Designing a minibinder against Marinomonas cytochrome b562

Target sequence: MYKRLFIGALATFAISTNVMAHGACEARPLHDDMVGIQKKLKAMSGSLKSGDNEQAAINVEQVITLFKNAREQTPYLFVEKKLSGDELAKEMAEYQSVIDDTIVVFTSLETALENNDSAKIKSLMGQIGKQKHIGHSNFKADC

Starting binder sequence: SDDFMDAFRAIFQRLLNILERAGDEEAARQLRSMMSMFRRADDDDDDDDDDGAIFFFFAILMAGLEKLNQRGRRRRRR

Modelled complex:
């Protein structure tokens, strides 16, 4: 059971966003994608609780679409560090690899949902009831 | 399954490397701390069976992406 540490990690994430950490409008495109991802994960959790794997798969597809959009955004850290040229291209490639590998994980989940593989879905998601904390504290940043 | 754990490790290591190269040592340290909490929950947690791994992955991934997208600011003003 991962319940205790999971809750703590989510609280830390929410606190960070509450400090108006983003301040900079250049951070907004990736931030908006992350907000959308959290929202779709919450919708997916609701769909799973109601036994609607078809709707959950749609929610996962929406998450994948948002990660694909996030893939094309420049993380603000790269802007703040004034990366350019080959240096920027290298760091963007590393960032994009993070996103691509994440998309593979979500694609496995989408496939399990489309196949109604209940054991795999439960394995991937854990206990849905323990995710309410995530939906509670997520969207604190403006710009 | 083992596929998710291997993917998770690779993803987080890459994310840490980006943060460290960019010189944001505080963000890297915070992400490492979260990963350490995740590993303790996962290690020898009797029956990991991978049921919860992706959920912890999402929480830490989103926190790490947030650190990539934050301004380089201090925890609090002194």

All structures and binding effects described here are computed, not measured.

1. True or false: with phenylalanine in place of Arg40 and isoleucine in place of Met62, the binder holds the target less tightly. Prediction: true, and the starting design remains the running best. Loop residue Phe40 gains the target's Ile128, and Ile62, in helix 3, keeps methionine's contacts with target Met34, Ile37 and Gln38. The pose shifts, however, and binder Ile54 and Leu61 lose hydrophobic contacts, which may outweigh the gain.

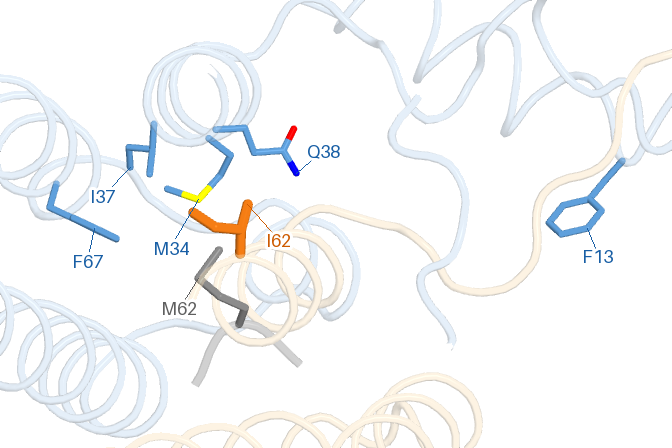
Isoleucine (orange) in place of Met62 (gray), with target residues in blue, including Met34, Ile37 and Gln38. Dashes in these pictures mark polar contacts in a single prediction; only those that persist from model to model count as bonds in the text.

2. How would you describe the impact of proline in place of Gly52 and glutamate in place of Phe55? Prediction: negligible, so neither is kept. Loop position 52 only grazes the target either way. In helix 3, position 55 trades the target's Ile134 for Leu41 as the pose shifts, suggesting that an aromatic ring is dispensable here.

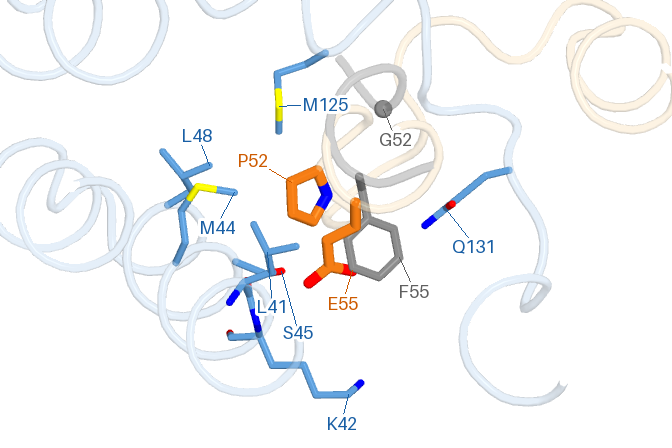
Glutamate in place of Phe55 and proline in place of Gly52, old binder overlaid on the new pose, near target Leu41, Met125 and Gln131.

3. Should we worry that tryptophan in place of Phe55 and arginine in place of Lys67 might wreck binding? Prediction: no, binding seems unchanged, and the running best stands. The larger ring keeps the target's Ile134 and adds Leu41, Met44 and Met125, while Arg67, also in helix 3, reaches target Phe139. The extra contact brings no evident benefit.

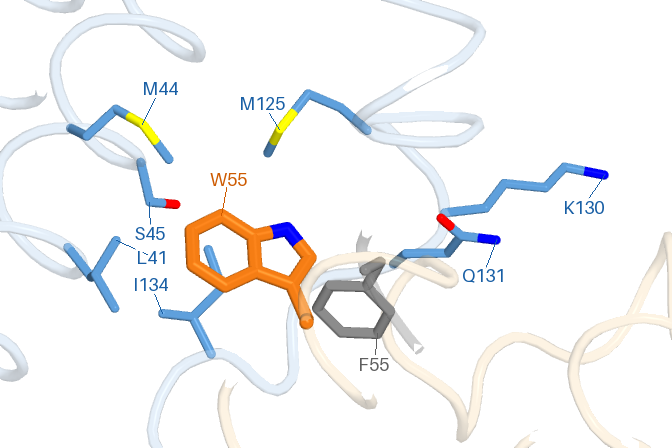
Tryptophan in place of Phe55, with target Leu41, Met44, Met125 and Ile134.

4. Alanine in place of Leu19 and leucine in place of Arg73: good idea or bad idea for binding? Prediction: bad idea; binding drops sharply, and both are discarded. Position 19 only brushes the target's Leu77, and loop position 73 has no lasting contact, so direct contacts explain little. Leu19 may support helix 1 from within: the pose shifts, and the target's Phe67 and Tyr95 lose contacts with helix 3.

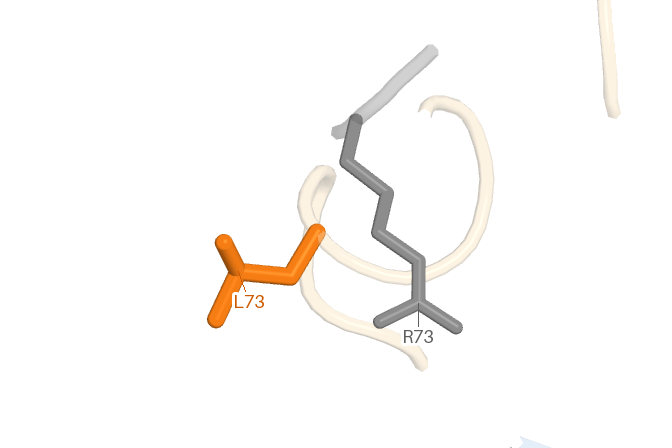
Leucine in place of Arg73, old binder overlaid on the new pose, with no target residue close enough to draw.

5. True or false: serine in place of Asp50 and arginine in place of Leu65 weaken binding relative to the running best. Prediction: true, and severely, so both are dropped. The variant cannot be placed on the target with confidence. Loop residue Asp50 has no stable contact to lose, whereas Leu65, in helix 3, rests against the target's Met34 and Ile99. A charge in that greasy site is the likelier culprit.

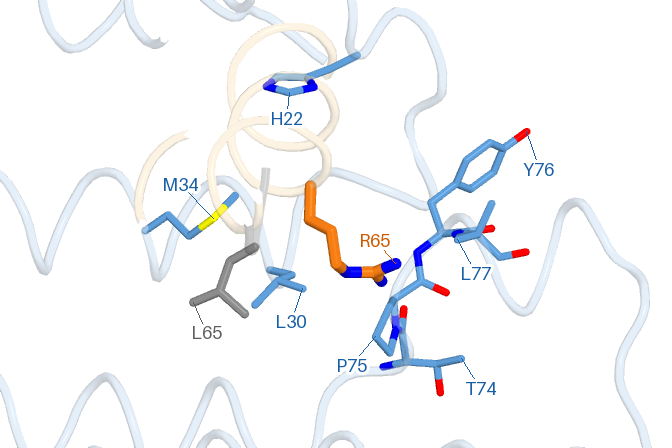
Arginine in place of Leu65, overlaid on the earlier pose, near target Leu30, Met34 and Tyr76.

6. What is the impact of methionine in place of Ile11 and glutamate in place of Phe56? Prediction: negative, so neither is kept. In helix 1, Met11 retains the target's Asp101 and adds Thr102. In helix 3, Glu56 meets target His133, where phenylalanine had no regular partner. The pose shifts, but these contacts do not explain the decline.

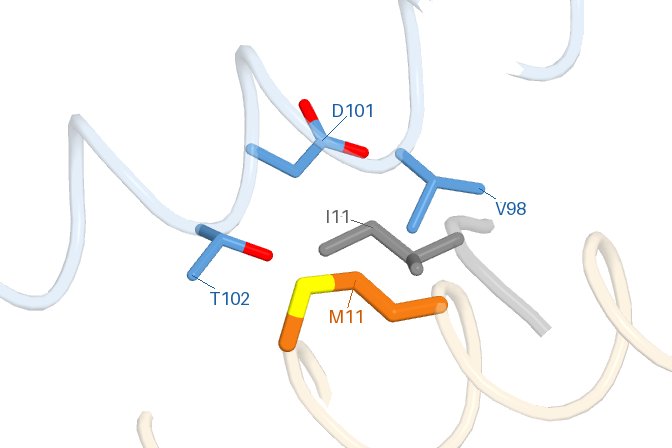
Methionine in place of Ile11, with target Val98, Asp101 and Thr102.

7. Is there reason to fear tyrosine in place of Phe4 and arginine in place of Phe58? Prediction: yes, binding worsens, and the running best stands. Tyr4, in helix 1, hydrogen-bonds to the target's Lys120 but leaves Val105. Arg58, in helix 3, keeps target Leu41 but exchanges Phe106 for Gln38. Both replacements bring polar groups to hydrophobic surfaces, and either could be responsible.

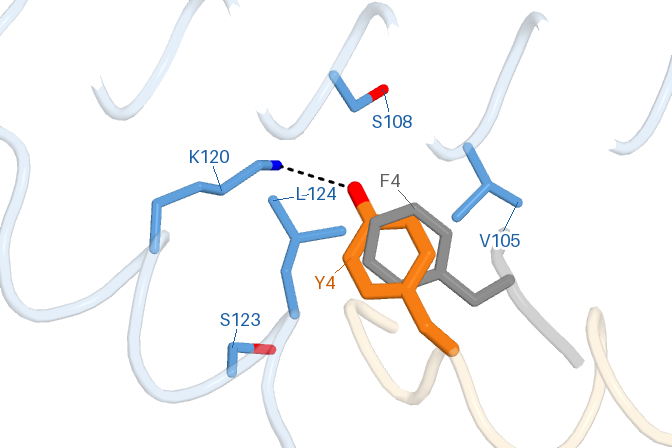
Tyrosine in place of Phe4, with target Val105, Ser108, Lys120 and Leu124.

8. Tyrosine in place of Met5 and valine in place of Ala22: good or bad for binding? Prediction: good; affinity rises, and this variant becomes the running best. Both sit in helix 1. Alanine touches the target's Leu77 and makes a backbone hydrogen bond to Lys81; valine nestles among Leu77, Phe78, Lys81, Leu83 and Glu91. Filling this partly hydrophobic patch plausibly helps, although Tyr5, newly skimming target Gln127, may contribute.

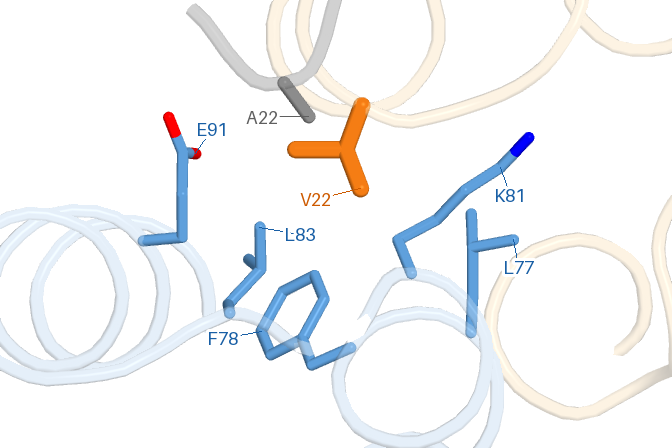
Valine in place of Ala22, with target Leu77, Phe78, Lys81, Leu83 and Glu91.

9. True or false: valine in place of Phe8 and phenylalanine in place of Ile18 loosen binding. Prediction: true, by a wide margin, so both are discarded. In helix 1, Phe8 lies against the target's Val105 and Ile128, while valine scarcely reaches Val105. Phe18 adds target Glu91 and Val98 to isoleucine's Phe78, Glu94 and Tyr95. A gap at position 8 or crowding at 18 could account for the loss.

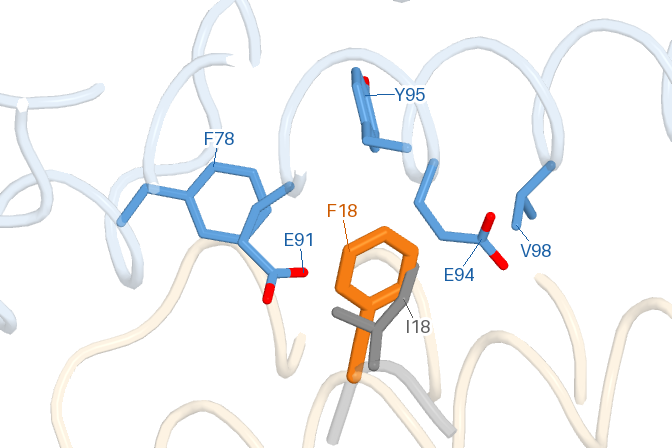
Phenylalanine in place of Ile18, with target Phe78, Glu94 and Tyr95.

10. How would you rate asparagine in place of Asp24 and serine in place of Asn69? Prediction: harmful to binding, so neither is kept. Loop residue Asn24 gains the target's Leu77. At the end of helix 3, Ser69 keeps target Leu30 but loses asparagine's hydrogen bonds with Arg28 and the Tyr76 backbone. Serine may be too short to anchor this end.

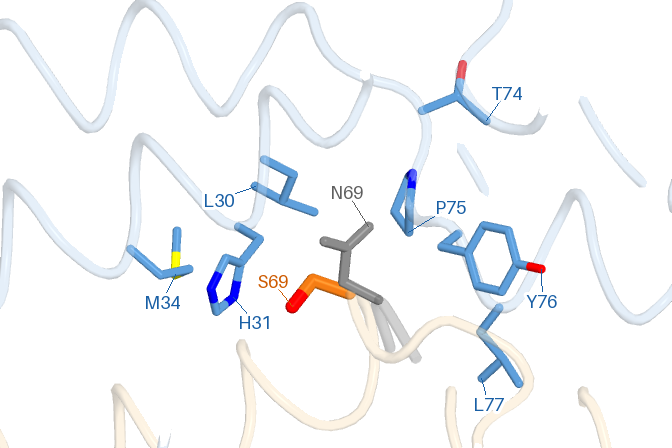
Serine in place of Asn69, with target Leu30 and Tyr76.

11. Might asparagine in place of Asp24, paired with isoleucine in place of Ala53, damage binding? Prediction: no, binding is about level, and the running best stands. Asn24 again meets the target's Leu77, which points toward Ser69 as the previous trial's problem. Where alanine grazes target Ile128, loop residue Ile53 contacts Leu124 and Ile128 and forms backbone bonds with Leu124 and Gly126. Losing the salt bridge from binder Arg14 to target Glu94 may offset this.

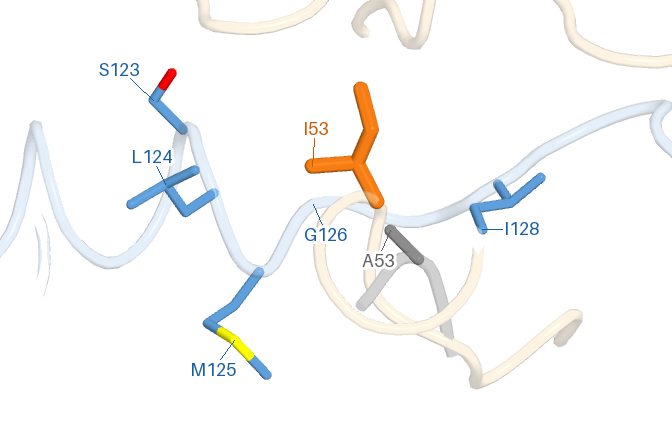
Isoleucine in place of Ala53, with target Leu124, Gly126 and Ile128.

12. Isoleucine in place of Ala7 and histidine in place of Arg39: good idea or bad? Prediction: neither; binding holds steady, and both are set aside. Position 7, in helix 1, still only brushes the target's Val105. Loop position 39 loses its backbone hydrogen bond with target Gly129, which therefore seems expendable.

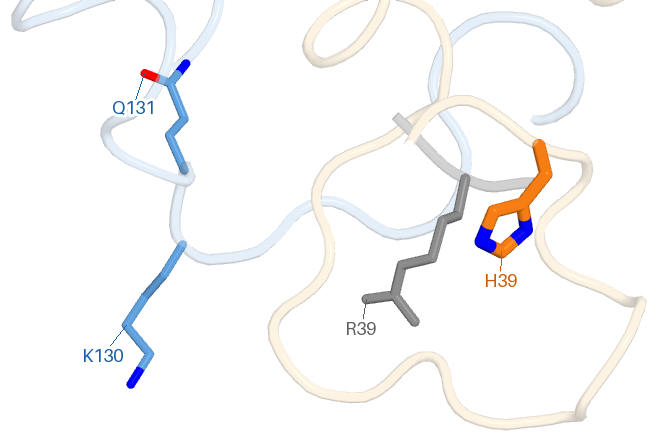
Histidine in place of Arg39, with target Lys130 and Gln131.

13. True or false: glutamine in place of Arg40 and threonine in place of Ala41 weaken binding. Prediction: true, so the running best stands. Arg40 has little contact to lose, but Ala41 fits against the target's Gln127 and Ile128, with a backbone bond to Gln127. Neither new residue holds the target, perhaps because branched threonine disturbs this loop's close fit.

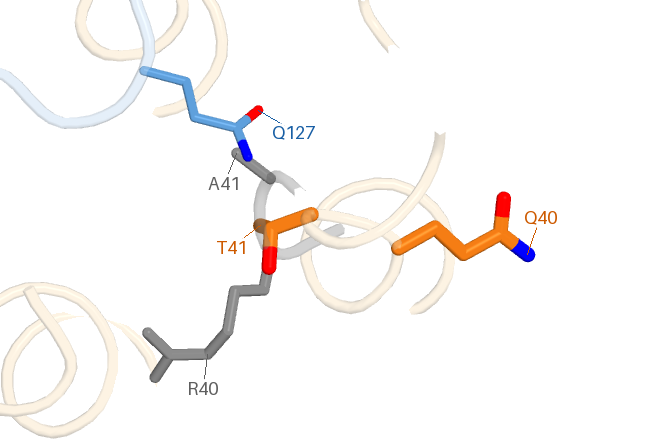
Glutamine in place of Arg40 and threonine in place of Ala41, old binder overlaid on the new pose, near target Gln127.

14. What is the impact of serine in place of Arg39 and glycine in place of Ala41? Prediction: negative, and both are dropped. The loop loses its backbone bonds with the target's Gly129 and Gln127, and Gly41 only grazes target Lys130. Since trial 12 tolerates losing the Gly129 bond, Ala41 looks more important, though no trial changes it alone.

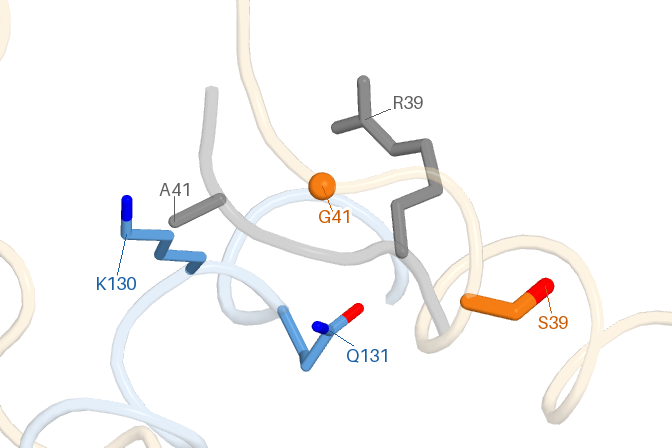
Serine in place of Arg39 and glycine in place of Ala41, old binder overlaid on the new pose, near target Lys130 and Gln131.

15. Should we worry about serine in place of Ala53 and proline in place of Arg71? Prediction: no, binding improves, giving a new running best. Ser53 lightly touches the target's Gly129 as well as Ile128, and Pro71 keeps arginine's contact with target Tyr76. Such small contact changes leave the gain unexplained, though proline may stiffen the loop after helix 3.

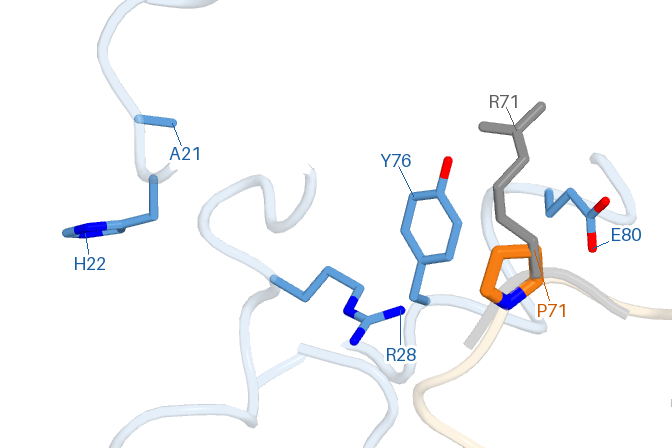
Proline in place of Arg71, with target Arg28, Tyr76 and Glu80.

16. Valine in place of Phe57 and methionine in place of Gln70: good or bad for binding? Prediction: neither, really, and the running best stands. Val57, in helix 3, sits more firmly on the target's Ile128 than phenylalanine does, while loop residue Met70 gives up glutamine's hydrogen bond to target Arg28. The effects may cancel, or both may be minor.

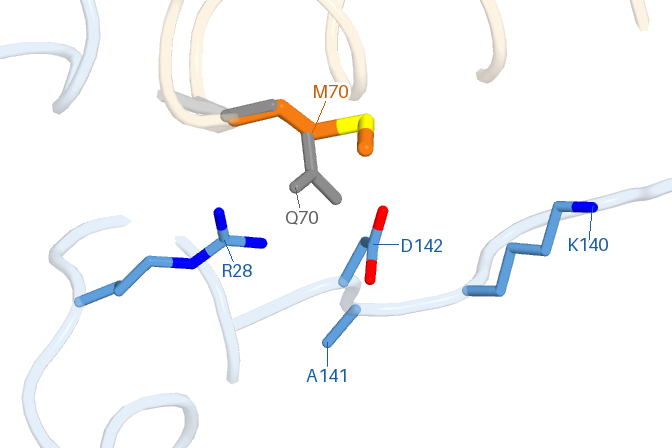
Methionine in place of Gln70, with target Arg28 and Lys140.

17. True or false: methionine in place of Phe12 and serine in place of Gly72 weaken binding. Prediction: false; binding is roughly equal, and neither is kept. Position 12, in helix 1, has no lasting target contact either way. Loop position 72 keeps its hydrogen bond to the target's Glu80, probably because that bond uses the binder's backbone.

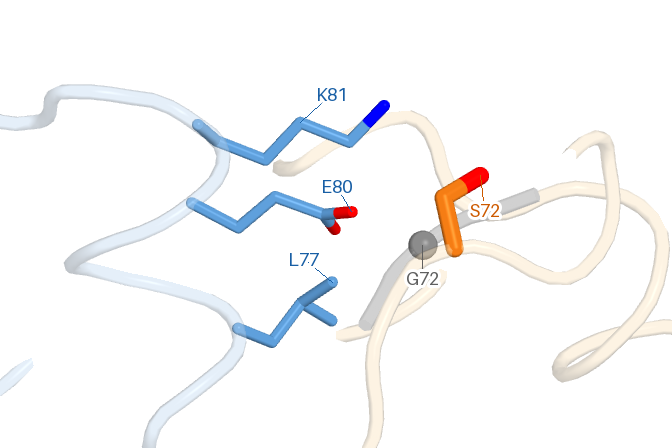
Serine in place of Gly72, with target Leu77, Glu80 and Lys81.

The best design overall comes from trial 15 and carries Tyr5, Val22, Ser53 and Pro71. It is predicted to bind far better than the starting design, with a confidently modelled interface.

Final binder sequence: SDDFYDAFRAIFQRLLNILERVGDEEAARQLRSMMSMFRRADDDDDDDDDDGSIFFFFAILMAGLEKLNQPGRRRRRR

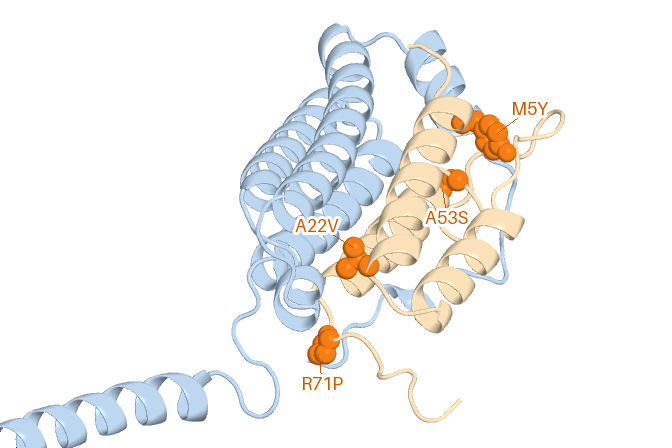
The final complex, with the target pale blue, the binder pale orange and the changed side chains as orange spheres.

The predictions favor a largely hydrophobic interface carried by binder helices 1 and 3. In helix 1, they favor Phe4 and Phe8 on the target's Val105, Ile18 on Phe78 and Tyr95, and Val22 beside Leu77 and Leu83. In helix 3, they favor Phe58 on the target's Leu41 and Phe106, Met62 on Met34 and Ile37, and Leu65 on Met34 and Ile99.

Around that core, the preferred design has binder Arg14 and Arg21 pairing with the target's acidic residues, Asn69 bonding to the target's Tyr76 backbone, a small Ala41 against target Gln127, and Ser53 with Pro71 in the loops. Binder position 55 appears tolerant. Because replacements come in pairs, individual blame is uncertain, but the predictions argue against charge at binder positions 58 and 65, smaller side chains at 8, 19 and 69, and replacing Ala41.